# Mutating a minibinder against a Prevotella bivia acetyltransferase

The binder covers a patch of a Prevotella bivia acetyltransferase where a strand near the N-terminus lies beside the end of a helix and the loop that follows it. This surface mixes aromatic rings with polar and charged groups.

Target sequence: MITLRYTVDEASLLQVKKYICKVSNDFNPPFIEEVKDLDMYLDKICSKAKRFEVWLDNILIGLMFAYLNEELSQIYIPFISVDRDYRKRGIARALLDQLKFFKGYSFIRLEVIKNNEALFFYRKYGFVIEENRNNKYLMKYSI

Starting 68-residue minibinder: MNYSPEEAISFLFSLVANGKKVDPSYLSDYAFNYFLAIAKQHPEIVKEFEKEHPEEAKAFKKELKKRQ

The predicted pose of the binder on its target:
């Protein structure tokens, strides 16, 4: 039985960077191509977002960033990824479920590219399409 | 939510730790009720985690008293 360890804000910037570089190569186009300076991007997001990590034997296998905005009663997810070798095991669901434990939030929001298989995962989880944004959907989950 | 008792208790302690800052005050009442139910049914798992995470367990118990 695989035992996973879930943590919050424990990964170093180096561990986060290594993970993002690893999983970016699994996608077409790589997420990294959307940023000019990965180090600057990571410095910003890690200073402003809460990080949710998933570990197997001290190896990072899942990562989610979340902006917790009390004024909007919103949690916004700019990034969520599970290592392709560990998908279909409920890890992404577990990452999302942790957000429901935070006091003071009514909605979780994210964007997903149209025709991405992740769209079906989010709909099955309970997200609905809130807005159509050209090549993306803004999706909302009501807590 | 369908987690093993070990997973659920791990979620609790990771959330209470809030990174390296032990702060359970941001947890919802739903979270406290959910984890209390799991802890009641699985005291041996909780006992093991409390040994490994004593500051988190202490903080959770203190916050629980504040909310009662």
């Amino acid at each position: 039985m695989i035992t996973l360890r879930y943590t919050v804000d424990e990964a170093s910037l180096l561990q986060v960077k290594k993970y993002i570089c690893k999983v970016s190569n699994d996608f077409n186009p790589p997420f990294i191509e959307e940023v000019k300076d990965l180090d600057m991007y990571l410095d910003k997001i890690c200073s402003k977002a809460k990080r949710f990590e998933v570990w197997l034997d001290n190896i990072l296998i899942g990562l989610m960033f979340a902006y917790l905005n009390e004024e909007l009663s919103q949690i916004y997810i700019p990034f969520i990824s599970v290592d392709r070798d560990y998908r279909k095991r409920g890890i992404a669901r577990a990452l999302l479920d942790q957000l429901k434990f935070f006091k003071g939030y009514s909605f979780i929001r994210l964007e997903v590219i149209k025709n991405n298989e992740a769209l079906f995962f989010y709909r099955k989880y309970g997200f609905v399409i809130e807005e159509n944004r050209n090549n993306k959907y803004l999706m909302k989950y009501s807590i | 939510m369908n987690y093993s008792p070990e997973e659920a208790i791990s979620f609790l302690f990771s959330l209470v730790a809030n990174g390296k800052k032990v702060d359970p005050s941001y947890l919802s009442d739903y979270a406290f009720n959910y984890f209390l139910a799991i802890a009641k049914q699985h005291p041996e798992i909780v006992k093991e985690f409390e040994k490994e995470h004593p500051e988190e367990a202490k903080a959770f118990k203190k916050e629980l008293k504040k909310r009662q």

Every structure and binding effect described here is a computational prediction, not a measurement. Each design is made from the baseline, the best design so far, and compared with it. Mutations are always in the binder.

## 1. F13S/Y26N

Taken as a pair, F13S/Y26N appears to favor predicted binding. In helix 1, F13 has no stable partner, whereas S13 rests against target Y6. Loop residue 26 gives up its contact with target F102 but keeps its backbone hydrogen bond to target K103. The binder also shifts, and its E7 gains a salt bridge to target R93. Neither mutation can be credited alone, and both enter the baseline.

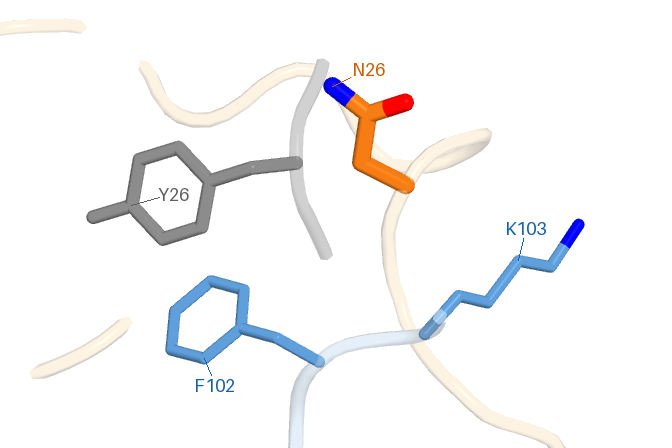
Y26N beside target F102 and K103, with the old side chain in gray, the new one in orange and target residues in blue. Each close-up shows one of several predicted models, with close polar atoms joined by dashes; some don't hold up in repeat predictions, and the text doesn't count them.

## 2. E7I

There is reason to expect that E7I makes binding weaker. In helix 1, E7 forms a salt bridge with target R93 and touches A94, though it lies near the like-charged target D97. Isoleucine keeps only a packing contact with R93, and binder S10 loses its hydrogen bond to target Q98. The lost interactions probably outweigh any relief from repulsion, and E7 stays.

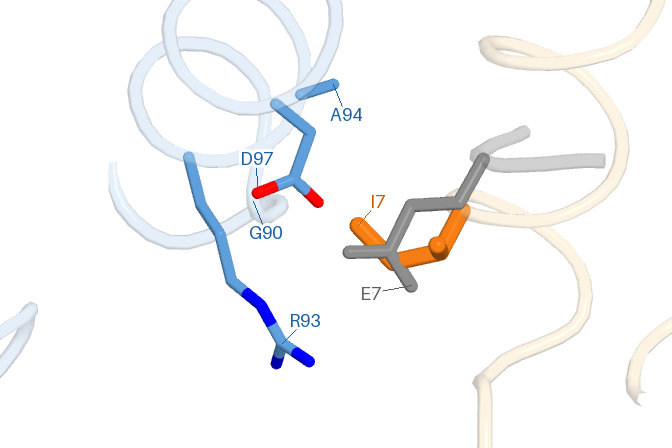
E7I with target G90, R93, A94 and D97.

## 3. S10N/A17G

Carrying S10N/A17G, the binder is predicted to bind less well than the baseline. N10 hydrogen-bonds to target Y6, replacing the serine's bond to target Q98. Position 17 has no stable contact either way, though glycine may loosen helix 1. Binder S13 also leaves target Y6, and binder N18 loses its bond to the target V8 backbone. The two effects cannot be separated, and both mutations are dropped.

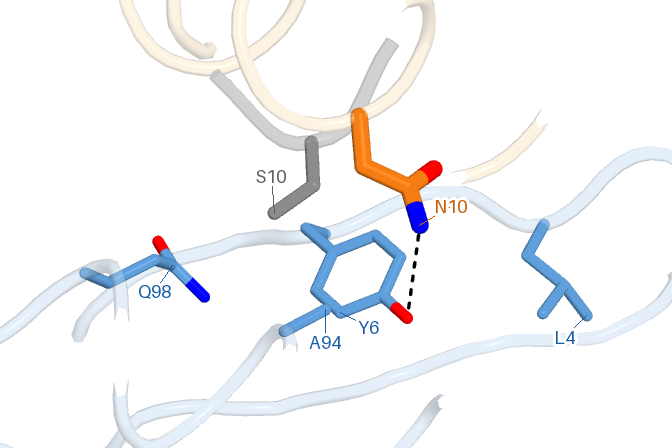
S10N with target L4, Y6, A94 and Q98.

## 4. N26Y/L27Q/S28M

With N26Y/L27Q/S28M in place, predicted binding falls sharply. In the baseline this loop lies along the target: N26 bonds backbone to backbone with target K103, L27 leans on target F102, and S28 hydrogen-bonds to the backbone of target K100 and F101. The variant cannot be placed reliably and is discarded. Disruption of this network is a plausible cause, but no single mutation is isolated.

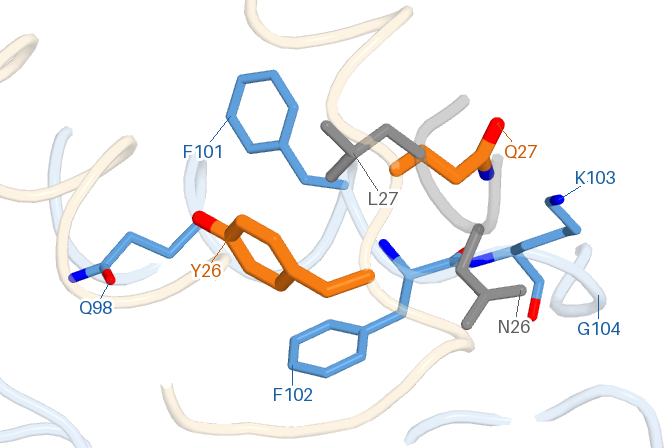
L27Q and N26Y with target Q98, F101, F102, K103 and G104.

## 5. N18I

Under the N18I variant, interaction with the target is predicted to be strongly favored. N18, in helix 1, hydrogen-bonds to the backbone of target V8. Isoleucine instead nestles against target Q98, F101 and F102, and covering those rings with a nonpolar side chain is the likely gain.

Along the same helix, S13 now bonds to the target Y6 backbone, S14 meets target Q98 and L15 meets target F101, although S10 loses its bond to Q98. N18I joins the baseline.

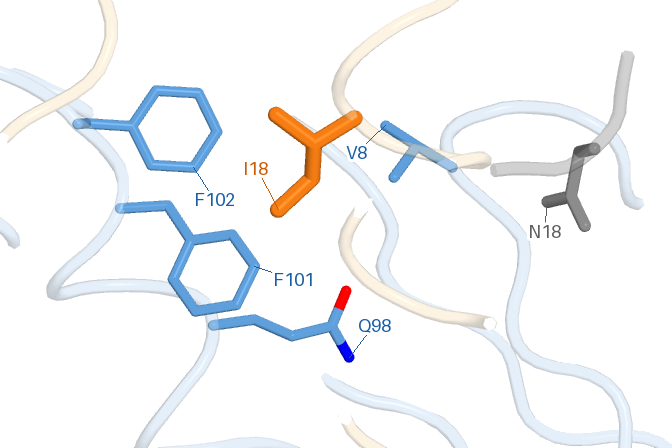
N18I with target V8, Q98, F101 and F102, the old binder laid onto the new pose.

## 6. L15K/A31T

Taken together, L15K/A31T appears to disfavor predicted binding severely. L15 in helix 1 and A31 in helix 2 both lie against target F101. The variant has no dependable placement, so its contacts are unknown. A charge or a larger, more polar group probably fits poorly around that ring, and either mutation could be responsible. Neither is kept.

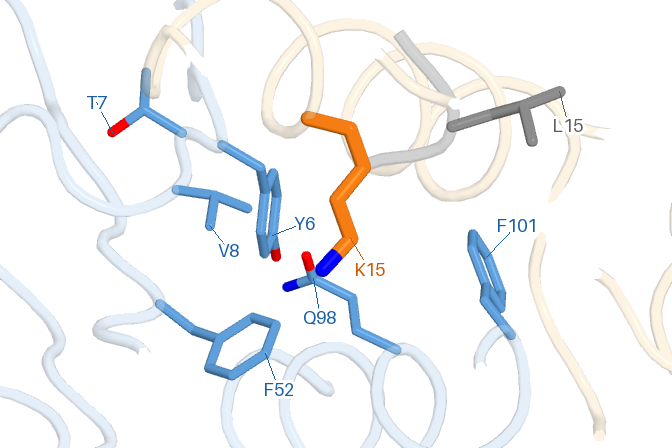
L15K laid onto the earlier design's pose, with target Y6, T7, V8, F52, Q98 and F101.

## 7. A17D

A17D can be expected to weaken binding. The aspartate, in helix 1, keeps alanine's contact with target T7 and adds a bond to the target V8 backbone, but brings negative charge near target E10. Binder K21 gains a salt bridge to E10, while binder L15, I18 and K21 lose packing against target F101, Q98 and V8, respectively. Repulsion and looser packing seem to outweigh the new polar contacts, so A17 stays.

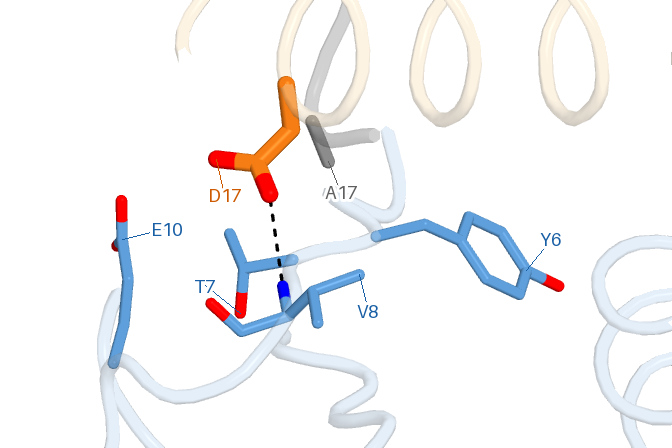
A17D with target Y6, T7, V8 and E10.

## 8. S10T

Carrying S10T, the binder improves on the baseline in modelled binding. This helix 1 position stays against target Y6 but no longer hydrogen-bonds to it. Binder S14 gains a bond to target Q98, while binder S13 loses its packing against Y6. Threonine's extra methyl group may suit the aromatic ring, though the contacts do not settle the cause. S10T is carried forward.

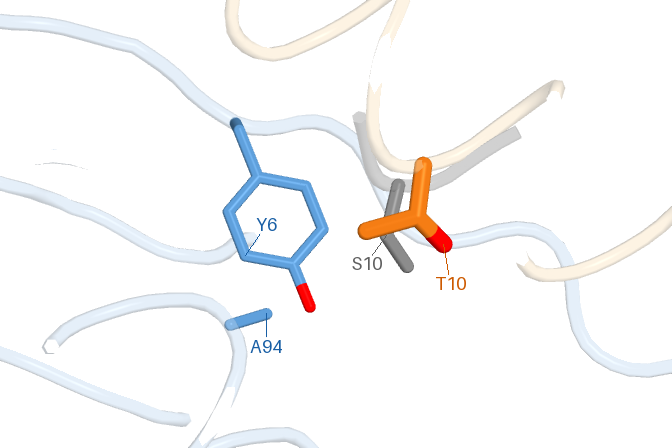
S10T with target Y6 and A94.

## 9. S28I

With S28I in place, computed binding drops steeply. The loop serine sits against target F101 and hydrogen-bonds to the backbone of target K100 and F101, at the end of the target helix. With isoleucine, no trustworthy complex emerges. It lacks the hydroxyl and adds bulk, which probably prevents the two backbones from approaching closely. S28 is retained.

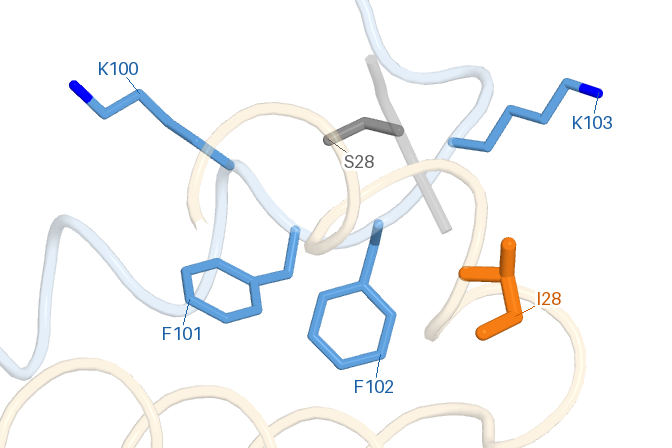
S28I laid onto the earlier design's pose, with target K100, F101, F102 and K103.

## 10. K20L/V22G

Under K20L/V22G, interaction is predicted to be strongly disfavored. K20, in helix 1, only grazes target E10, while V22, in the next loop, rests on target F102. Neither replacement holds a contact. Binder L15 and K21 also lose their packing against target F101 and V8, although binder Y30 gains a bond to target K100. Lost nonpolar contact and a more flexible loop may explain the result, but the mutations are not separated. The baseline stands.

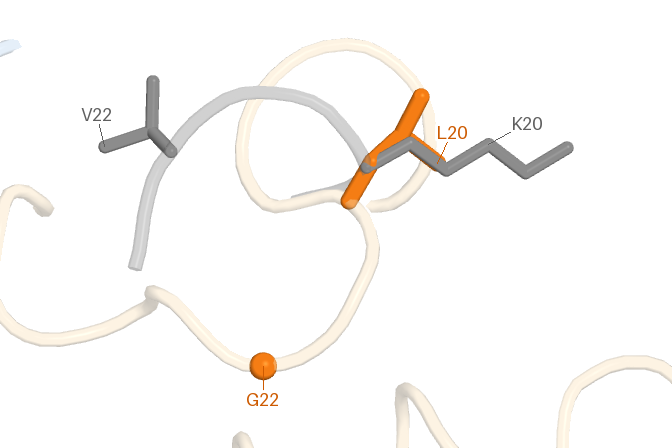
V22G and K20L, the old binder laid onto the new pose, with no target residue near enough to draw.

## 11. F11T

Taken on its own, F11T appears to disfavor modelled binding. F11 reaches from helix 1 to target F101, whereas threonine finds no lasting partner. Binder S14 rearranges its contacts, leaving target F101 for Y6, and binder I18 picks up target F52. These gains apparently do not compensate for a side chain too short to reach the target, and F11 stays.

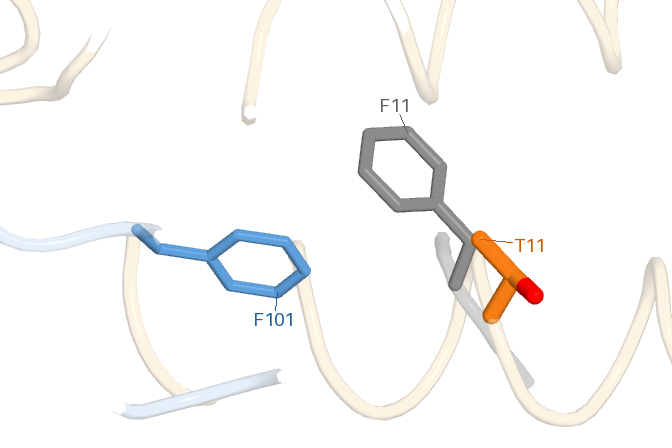
F11T with target F101.

## 12. S25A/N26Q

There is reason to expect that S25A/N26Q makes binding neither appreciably stronger nor weaker. Loop position 25 only brushes target K103 in either form. Position 26 keeps its bond to K103, which runs between backbones and so probably depends little on the side chain. Binder K21 gains a bond to the target V8 backbone, while binder V22 leaves target F102. The pair is not adopted.

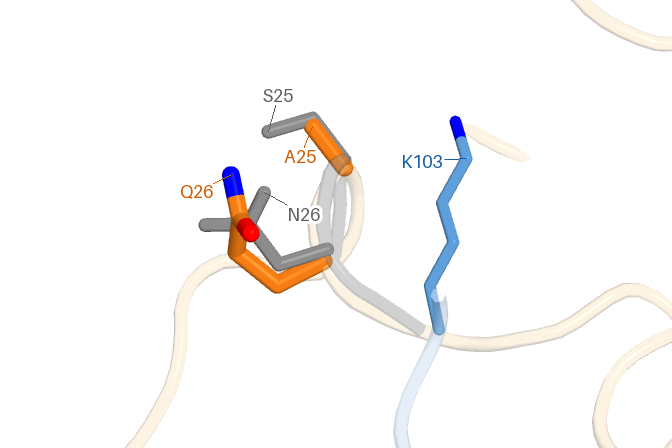
N26Q and S25A with target K103.

## 13. F11Y

Carrying F11Y, the binder is essentially unchanged in predicted binding. The ring trades target F101 for R93 and A94, further along the same target helix. Binder S13 and S14 settle against target Y6, while S14 leaves F101 and binder N26 loses its backbone bond to target K103. Unlike threonine, tyrosine still reaches the target, which may be why it is tolerated. The baseline keeps F11.

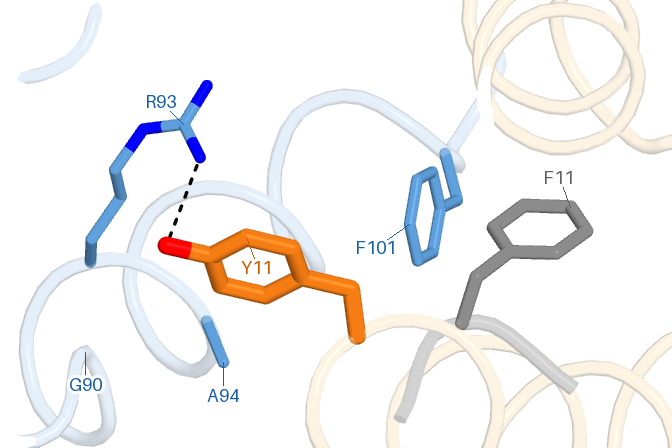
F11Y with target G90, R93, A94 and F101.

## 14. S14G/N26Q/I38V

With S14G/N26Q/I38V in place, predicted binding rises. S14 hydrogen-bonds to target Q98 and presses against Q98 and F101, whereas glycine only skims these and target Y6. Q26 preserves the backbone bond to target K103, and position 38, in helix 2, has no stable target contact before or after.

Binder S13 gains contact with target Y6 and binder I18 with target F52, while binder V22 loses target F102. Removing the serine side chain may let helix 1 seat more snugly, but no design tests this alone. All three mutations enter the baseline.

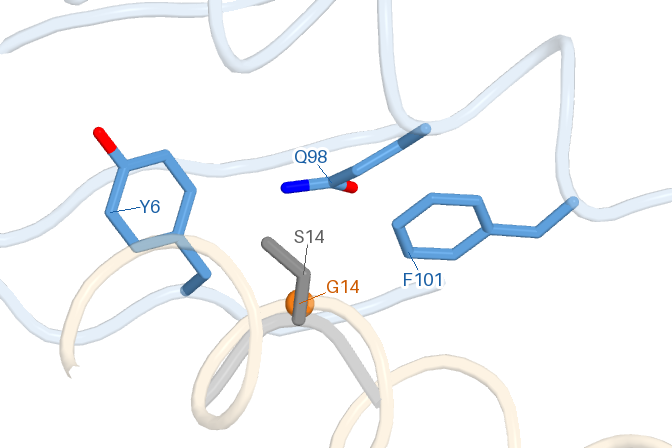
S14G with target Y6, Q98 and F101.

## 15. S13M/L27Y/S28V

Under S13M/L27Y/S28V, interaction is expected to be heavily disfavored. In the baseline, S13 touches target Y6, L27 touches target F101, and S28 bonds to the backbone of target K100 and F101. All three become bulkier, and the variant's position on the target is unresolved. Losing S28 is a likely contributor, given design 9, though the other mutations may add to the damage. None is kept.

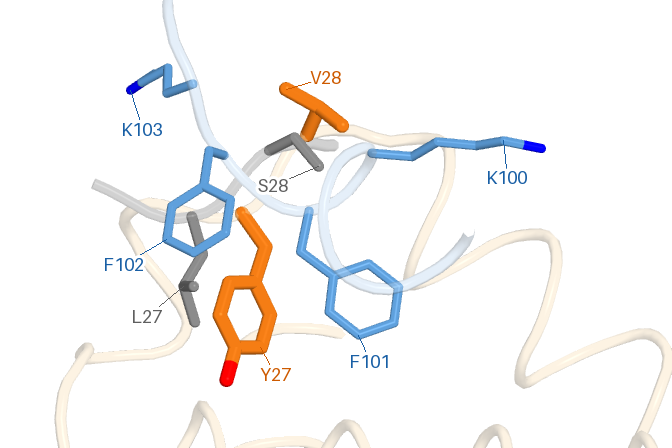
S28V and L27Y with target K100, F101, F102 and K103.

## 16. I18R

On its own, I18R appears to disfavor computed binding greatly. I18 sits among target F52, Q98, F101 and F102, and the arginine variant yields no reliable binding arrangement. A long, charged side chain is probably costly to bury among these rings, consistent with isoleucine's advantage over the polar asparagine. I18 remains.

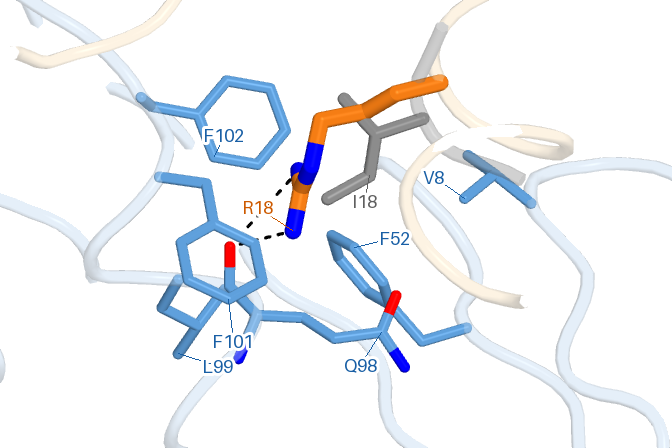
I18R with target V8, F52, Q98, L99, F101 and F102.

## 17. L27I/Y30F/E44K

L27I/Y30F/E44K can be expected to leave binding about level. In the loop, I27 only brushes target F101 and K103, where leucine rests against F101. In helix 2, F30 keeps tyrosine's contacts with target K100 and F101, suggesting that the ring matters more than its hydroxyl. Position 44, in helix 3, has no persistent target contact either way. Binder S28 loses its side-chain bond to the F101 backbone but keeps its other bonds. The baseline is unchanged.

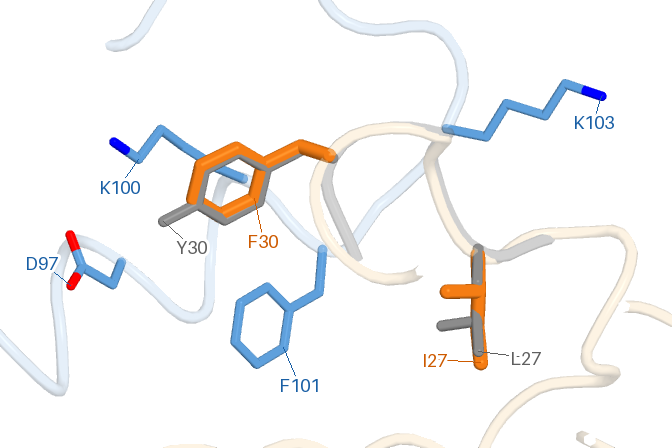
Y30F and L27I with target D97, K100, F101 and K103.

## The resulting binder

The best design overall is design 14, which differs from the start by S10T/F13S/S14G/N18I/Y26Q/I38V. It is predicted to bind far better than the starting design, and its interface is modelled with confidence.

Final sequence: MNYSPEEAITFLSGLVAIGKKVDPSQLSDYAFNYFLAVAKQHPEIVKEFEKEHPEEAKAFKKELKKRQ

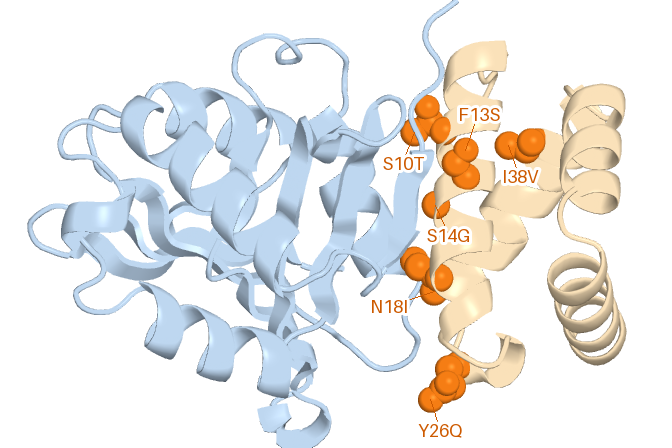
The whole final complex, with the target in pale blue, the binder in pale orange and side chains that differ from the start as orange spheres.

## What this target wants from a binder

The predictions favor nonpolar cover around target F101, supplied by binder F11, L15, I18, L27, Y30 and A31. The clearest gain comes from isoleucine at position 18, which also reaches target F52, Q98 and F102. Position 11 does better with an aromatic ring than with threonine, and position 30 appears to accept tyrosine or phenylalanine.

They also favor a binder loop that hydrogen-bonds to the target backbone at K100, F101 and K103. Serine appears to suit position 28 because it is small and carries a hydroxyl, and every design with a larger nonpolar residue there fares far worse. Position 26 bonds through its backbone and accepts asparagine or glutamine. Facing target Y6 and T7, the favored binder residues are small: T10, S13, G14 and A17, although S13 and G14 arrive only alongside other mutations. At binder position 7, glutamate, which can pair with target R93, is preferred to isoleucine.

The predictions argue against asparagine or arginine at binder position 18, bulk at 28, and negative charge at 17 near target E10. With less certainty about the individual mutations, they also warn against making binder L15 and A31 polar or replacing K20 and V22 together. Extra hydrogen bonds or salt bridges do not reliably help when they come at the expense of packing.